# Shaping a minibinder against toxin CbtA

A phenylalanine sits near the end of a long loop in our target, the bacterial toxin CbtA. That loop, a shorter one and the adjoining helices form the site for a 64-residue helical minibinder.

Target sequence: MQTLPLTPQRTASSCPSPVEIWQKMLTHLLEQHYGLTLSDTPFSNEITIREHIDAGISLSDAVNFLVEKYELVRTDQPGFTTMEQSPFITPIDILRARQATGLMKRCGYKVVSDITRGKMSRLDQHH

Starting binder: SGYTREELEERYEDSRSDAIAYLRQTIPLIKYGLGSPETIERNMEKMREFIKETIYYAILLRLA

In silico complex, binder last:
Amino acid sequence: MQTLPLTPQRTASSCPSPVEIWQKMLTHLLEQHYGLTLSDTPFSNEITIREHIDAGISLSDAVNFLVEKYELVRTDQPGFTTMEQSPFITPIDILRARQATGLMKRCGYKVVSDITRGKMSRLDQHH
Amino acid sequence: SGYTREELEERYEDSRSDAIAYLRQTIPLIKYGLGSPETIERNMEKMREFIKETIYYAILLRLA
């Protein structure tokens, strides 16, 4: 039997917070494309992630700042073996990460897209 | 065995490219002090495994 909650009811664990979305996405992008863990980077600090989100910085820009600053090289070279590739995260990489993390099934595509593009949903703004 | 020469060439080039990528990524990690010792060791392990694969396919291509 369903209960009548004091607040609009949804389980908090069904959709991760914006910080958790960034953590999952960054973990995937760093591991798959650069051979790094989240803890290898400044994004191990949740405050750093929060600051990027609040500043409206896209996830791709956040990663690409690291790539440029530290001269990172991609570790993933599928397909043609000797072809030189750009070291930067592309929109296709972001799309694949959204799919691989399963976040869109938990939060819906709009919420994940807005958070990873540096656009907060109106539900995440202060009251 | 079961691979065509074209398949062996592709596997050779893929493993060689992967080994080079891990070598190239490891250098800036050391240069800038990014990445834990465990991350660097893991990336070097992957590089060594791809080198072994590259040599294996090189041998098969010579024998093909």

All structures and outcomes here come from a structure prediction model, and real binding may differ. Each round alters the parent sequence, meaning the best design so far, and substitutions always refer to the binder.

## Round 1

Problem: Does Leu34Ala make the binder stick better?

Solution: No, predicted binding is worse. In the binder's loop, Leu34 rests against target Tyr70. With alanine, the complex has no reliable arrangement, perhaps because a lone methyl group covers too little of the ring.

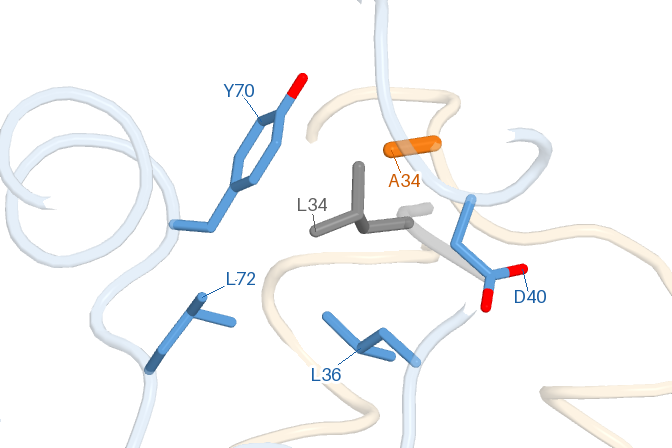
Leu34Ala near target Leu36, Asp40, Tyr70 and Leu72, with the old side chain gray, the new one orange and target residues blue. Throughout, dashed lines are the polar contacts of just the one model drawn; the discussion ignores those that don't recur across predictions.

## Round 2

Problem: Does Arg24Glu leave binding unchanged?

Solution: No, computed binding goes down. Arg24, on the binder's first helix, lies against target Val73, whereas the variant cannot be placed with confidence. Arginine's long hydrocarbon stem probably suits valine better than a shorter, acidic side chain does.

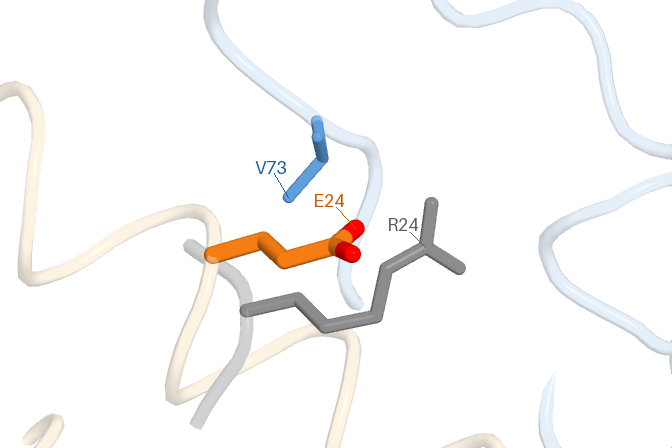
Arg24Glu beside target Val73.

## Round 3

Problem: Is Thr39Arg a good idea or a bad one?

Solution: A bad one, as predicted binding drops. Thr39, on the binder's second helix, touches target Leu36 and hydrogen-bonds to target Asp40. Arginine might seem a natural partner for aspartate, yet the docking becomes uncertain, suggesting that this spot needs something compact.

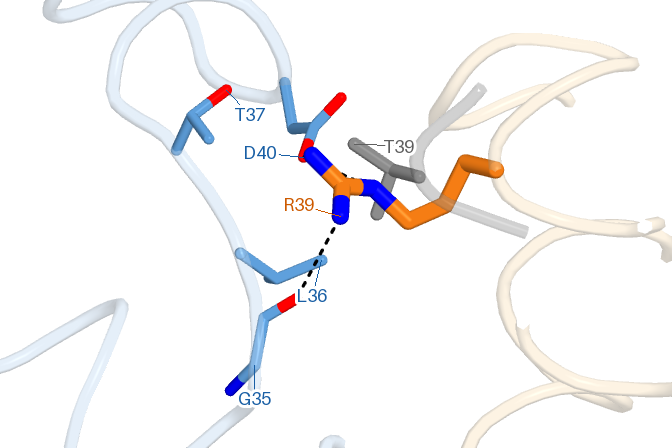
Thr39Arg with target Gly35, Leu36, Thr37 and Asp40.

## Round 4

Problem: Would Asn43Leu tighten the binder's hold?

Solution: Yes, modelled binding improves. On the second helix, Asn43 hydrogen-bonds to the backbone of target Gly35, and leucine simply rests against that glycine. Binder Thr39 loses contact with target Leu36, but target Asp40 gains packing from binder Leu34 and a backbone hydrogen bond from binder Gly35. The benefit may come from this reseating of the loop. Leu43 joins the parent sequence.

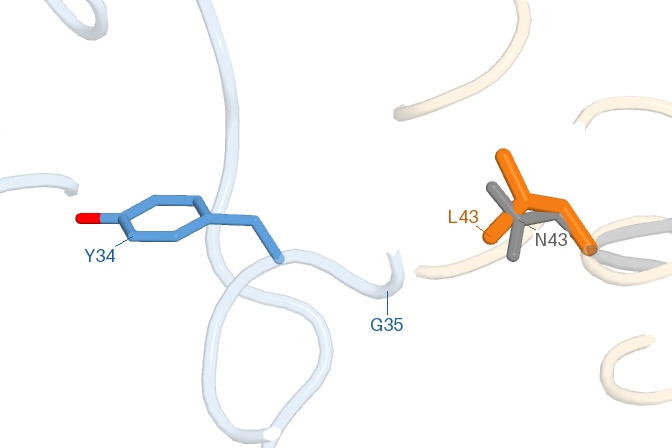
Asn43Leu beside target Tyr34 and Gly35.

## Round 5

Problem: Is binding the same after Glu13Arg?

Solution: Yes, roughly, in the prediction. Glu13 on the first helix leans on target Phe80, while arginine only grazes target Gly79. That phenylalanine contact apparently contributes little, and the parent sequence keeps Glu13.

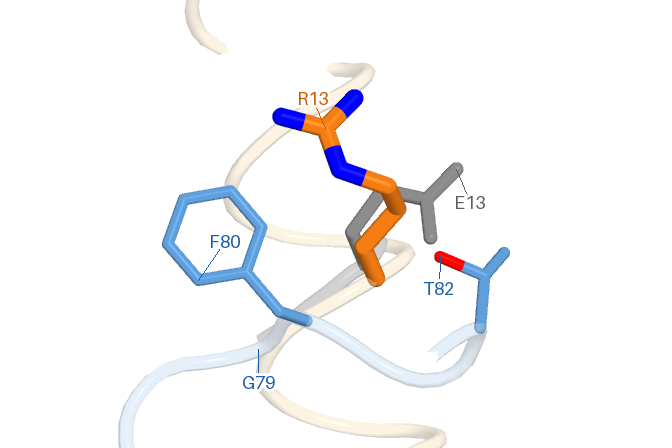
Glu13Arg near target Gly79, Phe80 and Thr82.

## Round 6

Problem: Does Ala21Met help or hurt?

Solution: It hurts predicted binding. Ala21, on the first helix, lightly touches target Val73, Arg74 and Thr75. Methionine leaves the binder without a dependable placement, plausibly because there is little room so close to the target loop.

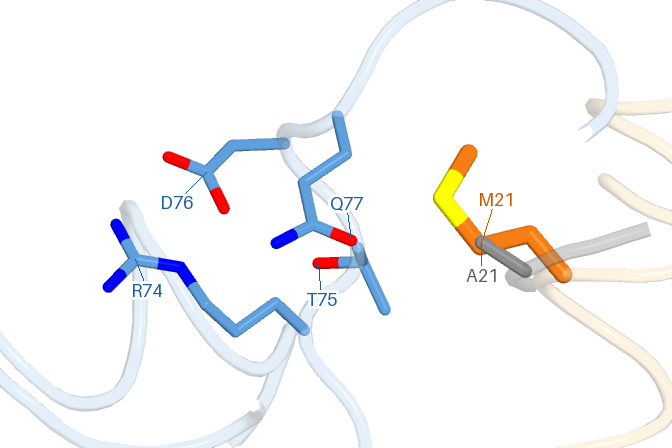
Ala21Met with target Arg74, Thr75, Asp76 and Gln77.

## Round 7

Problem: Does Gln25Glu/Thr39Arg strengthen binding?

Solution: No, computed binding is far worse, and no clear docking emerges. Gln25 on the first helix hydrogen-bonds to the backbones of target Tyr34 and Val73, bridging two segments of the site, while binder Thr39 bonds to target Asp40. Glutamate lacks glutamine's hydrogen-bond donor and may compound the harm already seen with Thr39Arg, though it is not tested alone.

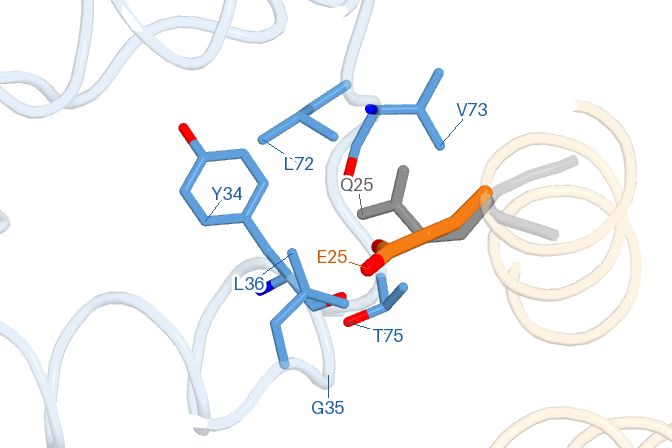
Gln25Glu laid onto the earlier design's pose, near target Tyr34, Leu72, Val73 and Thr75.

## Round 8

Problem: Does Tyr22Leu leave binding where it is?

Solution: No, predicted binding falls sharply. Tyr22 on the first helix lies against target Thr75, and the leucine variant finds no convincing position. A branched, wholly nonpolar side chain may suit this partly polar spot poorly, although one contact hardly explains so large a loss.

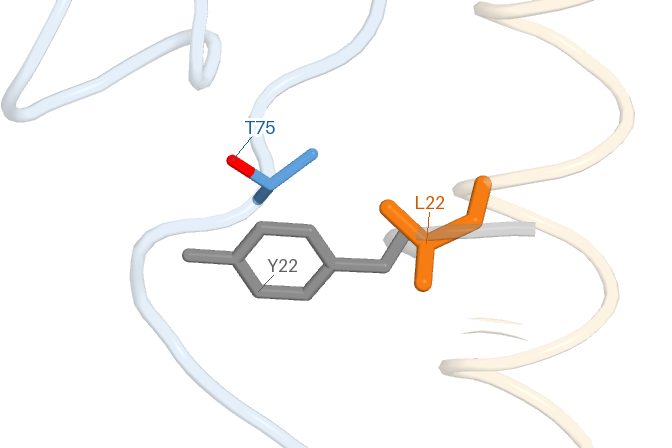
Tyr22Leu beside target Thr75.

## Round 9

Problem: What about Asp14Asn/Tyr22Asn, good idea or bad?

Solution: Good, since expected affinity rises. Binder Asn22 keeps the contact with target Thr75, so an aromatic ring is not essential there. Also on the first helix, Asn14 brushes target Gly79 and Phe80 as aspartate does, and now Thr81 too. Binder Gly35 loses its backbone bond to target Asp40. These contacts do not explain the gain, and neither substitution can take sole credit. Both are carried forward.

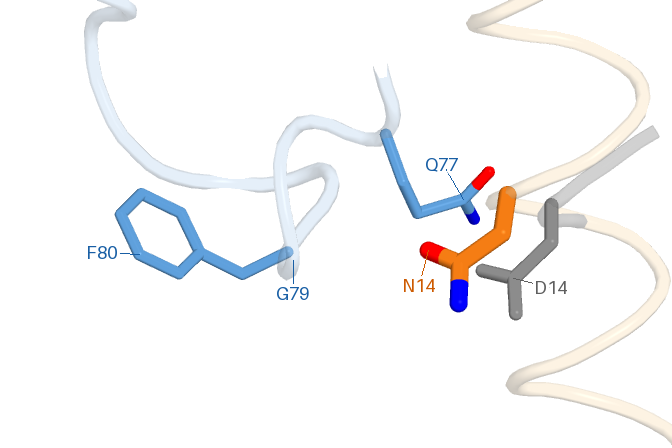
Asp14Asn near target Gln77, Gly79 and Phe80.

## Round 10

Problem: Will the binder hold on better with Leu34Arg/Ser36Pro?

Solution: No, modelled binding is much worse, and the complex is poorly defined. In the parent sequence's loop, Leu34 meets target Tyr70 and the Ser36 backbone hydrogen-bonds to target Asp40. Arginine brings charge to a hydrophobic contact, while proline removes a backbone donor and stiffens the loop. Either could be responsible.

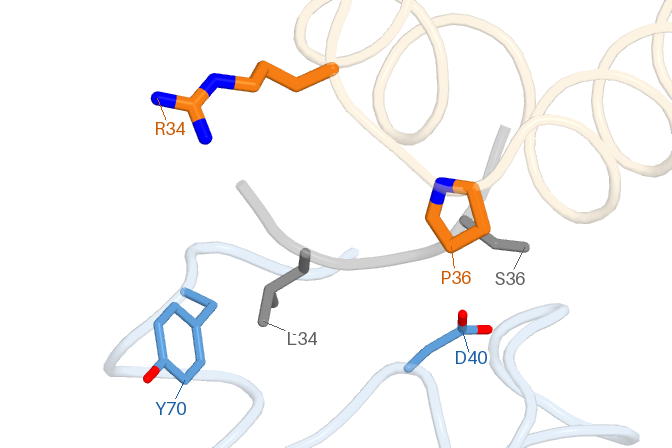
Leu34Arg/Ser36Pro laid onto the earlier design's pose, with target Asp40 and Tyr70.

## Round 11

Problem: Does binding stay level with Asp18Asn/Leu29Ile?

Solution: Yes, it is predicted to be about the same. On the first helix, position 18 trades target Gln77 for Asp76, and isoleucine preserves leucine's contact with target Leu36. Binder Asn14 gains target Pro78. Target Asp40 picks up a salt bridge from binder Arg42 and a backbone bond from binder Gly35, but loses its bond to binder Ser36. New contacts need not add up to an advantage, and neither substitution is kept.

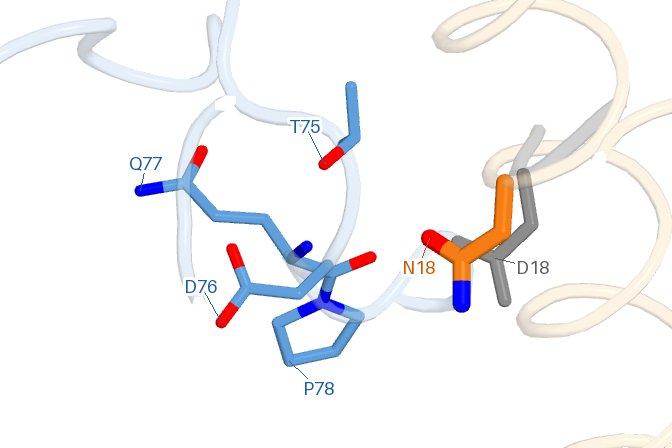
Asp18Asn with target Thr75, Asp76, Gln77 and Pro78.

## Round 12

Problem: Is Ile20Glu/Arg24Leu a good move or a bad one?

Solution: A good one, with higher computed affinity. On the first helix, Ile20 has no consistent partner, whereas Glu20 just reaches target Thr81. Leu24 swaps arginine's now faint contact with target Val73 for packing against Thr82, whose methyl group may suit it.

Further along, binder Asn14 and Asp18 meet target Pro78, and binder Ser17 bonds to the backbone of target Gly79, while binder Asn22 and Gln25 let go of target Thr75. Together the substitutions seem to engage more of the long loop's far end, and both enter the parent sequence.

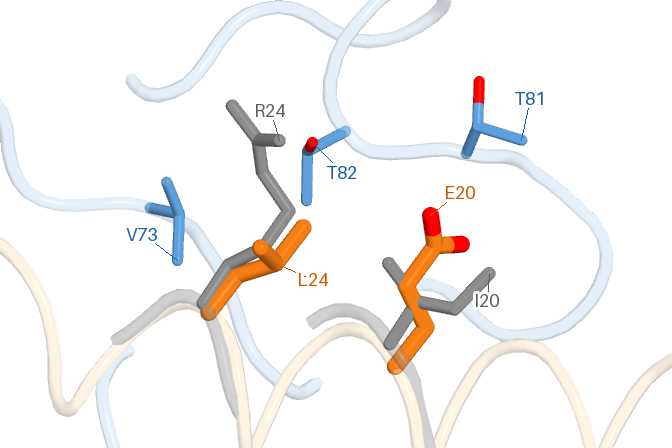
Ile20Glu/Arg24Leu near target Val73, Thr81 and Thr82.

## Round 13

Problem: Does Asp18Gln make the binder stick better?

Solution: Yes, predicted binding improves. Binder Gln18 retains aspartate's contact with target Pro78 and adds a hydrogen bond to the backbone of target Thr75. Reach probably matters as well as the amide, since the shorter asparagine brings no gain in round 11, albeit in a different setting. Gln18 is kept.

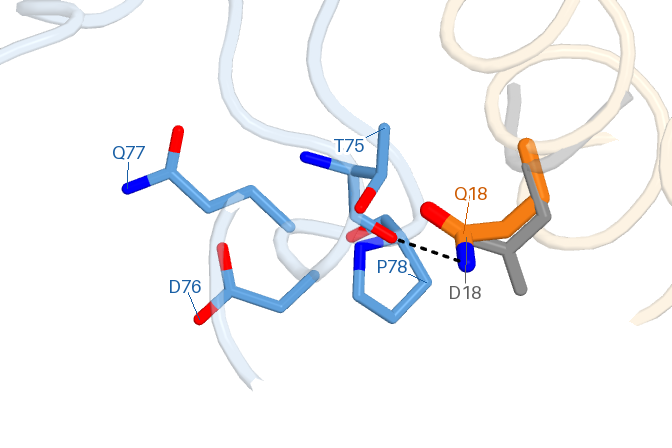
Asp18Gln with target Thr75, Asp76, Gln77 and Pro78.

## Round 14

Problem: Is binding unaffected by Gly35Ile/Ser36Asn?

Solution: No, modelled binding declines. In the current parent sequence, both loop residues hydrogen-bond to target Asp40 through their backbones. Binder Ile35 makes no lasting contact, and Asn36 bonds to that aspartate through its side chain instead. The loop may need glycine's flexibility, but the two effects cannot be separated.

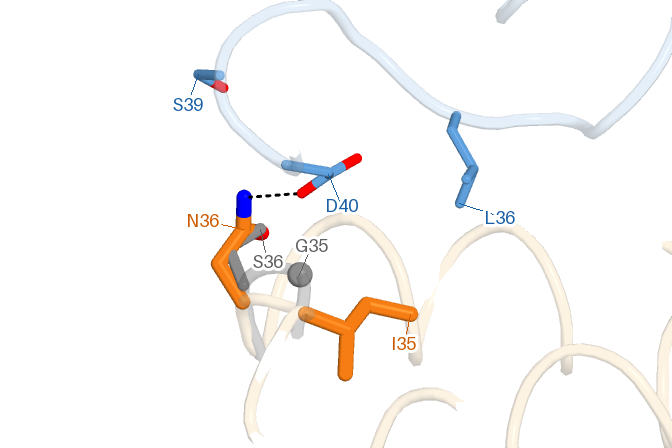
Gly35Ile/Ser36Asn near target Leu36, Ser39 and Asp40.

## Round 15

Problem: Is Tyr32Leu/Thr39Trp helpful or harmful?

Solution: Very harmful to predicted binding. Tyr32 on the first helix lies against target Tyr70 and Glu71 and hydrogen-bonds to the latter, while binder Thr39 bonds to target Asp40. The variant has no trustworthy bound arrangement. Both hydroxyl groups are gone, and tryptophan may also crowd the interface.

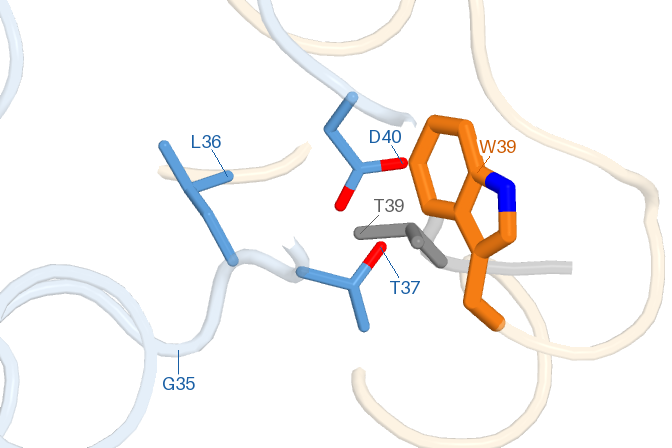
Thr39Trp with target Gly35, Leu36, Thr37 and Asp40.

## Round 16

Problem: Does Tyr32Ile/Leu34Phe give a firmer grip?

Solution: No, computed binding is far weaker. Binder Phe34 extends leucine's contact with target Tyr70 to Asp40, Thr41 and Pro42. Binder Ile32 still touches Tyr70 but loses both packing and hydrogen bonding with target Glu71. Binder Pro28 also parts from Glu71, and binder Gly35 loses its bond to target Asp40. The added packing apparently cannot repay these losses.

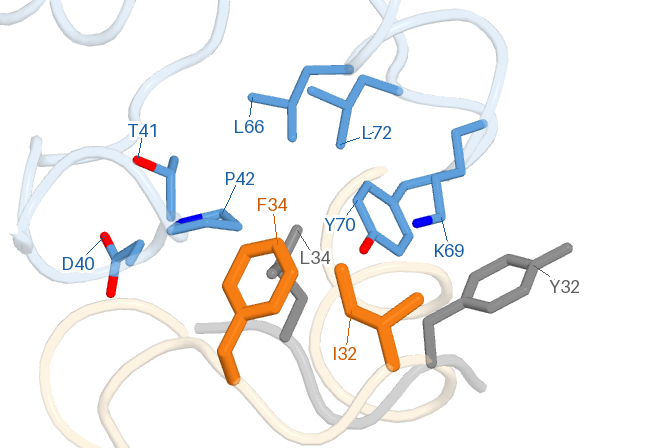
Tyr32Ile/Leu34Phe with target residues including Asp40, Thr41, Pro42 and Tyr70.

## Round 17

Problem: On the present parent sequence, does Glu13Arg leave binding unchanged?

Solution: Yes, predicted binding again holds about steady. Either side chain merely skims target Gly79, which suggests a peripheral position. Binder Arg42 gains a hydrogen bond to the backbone of target Gly35 without evident benefit, and Glu13 stays.

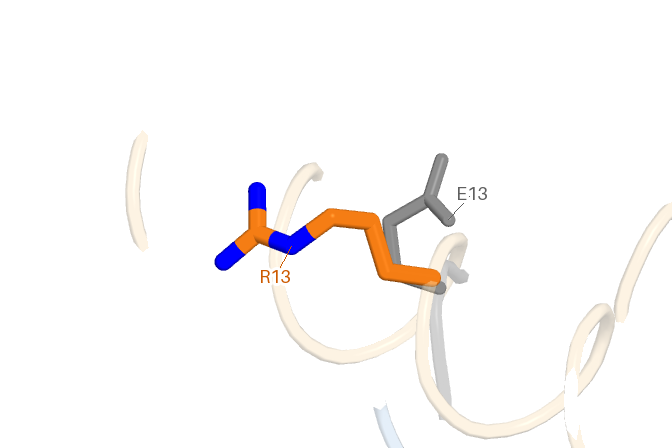
Glu13Arg, with no target residue close enough to be drawn.

## Round 18

Problem: Is Pro28Ala a good idea or a bad one?

Solution: A good one, as expected affinity rises. Pro28 on the first helix presses against target Glu71, whereas alanine only brushes Tyr70, Glu71 and Leu72. Meanwhile, binder Leu24 gains target Val73, and binder Arg42 bonds to the backbone of target Gly35. Proline interrupts a helix's hydrogen bonding, so alanine may help by letting the helix settle. Ala28 is kept.

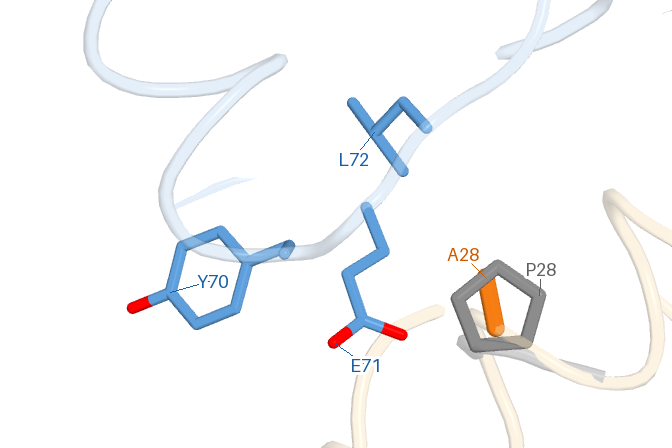
Pro28Ala beside target Tyr70, Glu71 and Leu72.

## What this target wants

The best design carries Asp14Asn/Asp18Gln/Ile20Glu/Tyr22Asn/Arg24Leu/Pro28Ala/Asn43Leu. It is predicted to bind far better than the start, with a confidently modelled interface.

Final binder: SGYTREELEERYENSRSQAEANLLQTIALIKYGLGSPETIERLMEKMREFIKETIYYAILLRLA

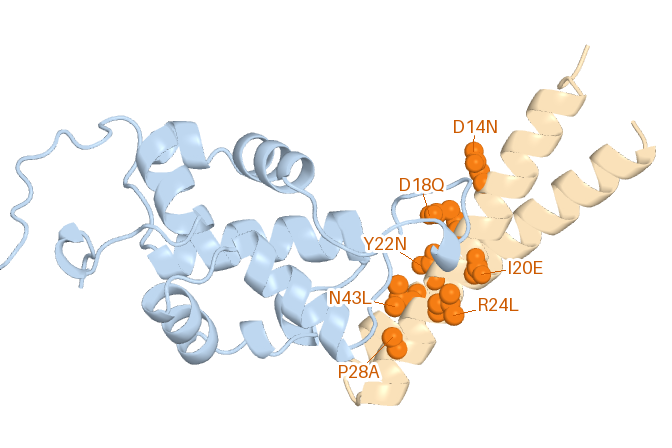
The whole final complex, with the target pale blue, the binder pale orange and side chains that differ from the start as orange spheres.

The predictions favor neutral polar side chains that hydrogen-bond to the target's backbone: binder Asn14 and Ser17 to Gly79, Gln18 to Thr75, and Gln25 to Tyr34 and Val73. Around these, they favor alanine at binder positions 21 and 28, and leucine at 24 against target Val73 and Thr82, though that leucine is tested only alongside Glu20. Leucine is also preferred at binder position 43, despite not being a main contact in the final complex.

At the other end of the site, they favor keeping binder Tyr32 and Leu34 against target Tyr70, binder Leu29 against target Leu36, and the salt bridge from binder Lys31 to target Glu71. Target Asp40 is best served by the binder's compact Gly35, Ser36 and Thr39.

On the binder, the predictions argue against bulk at 21 or 39, leucine at 22, glutamate at 24 and alanine at 34. With less certainty, because the evidence comes from paired substitutions, they also discourage replacing Gln25, Tyr32 or the loop's glycine and serine.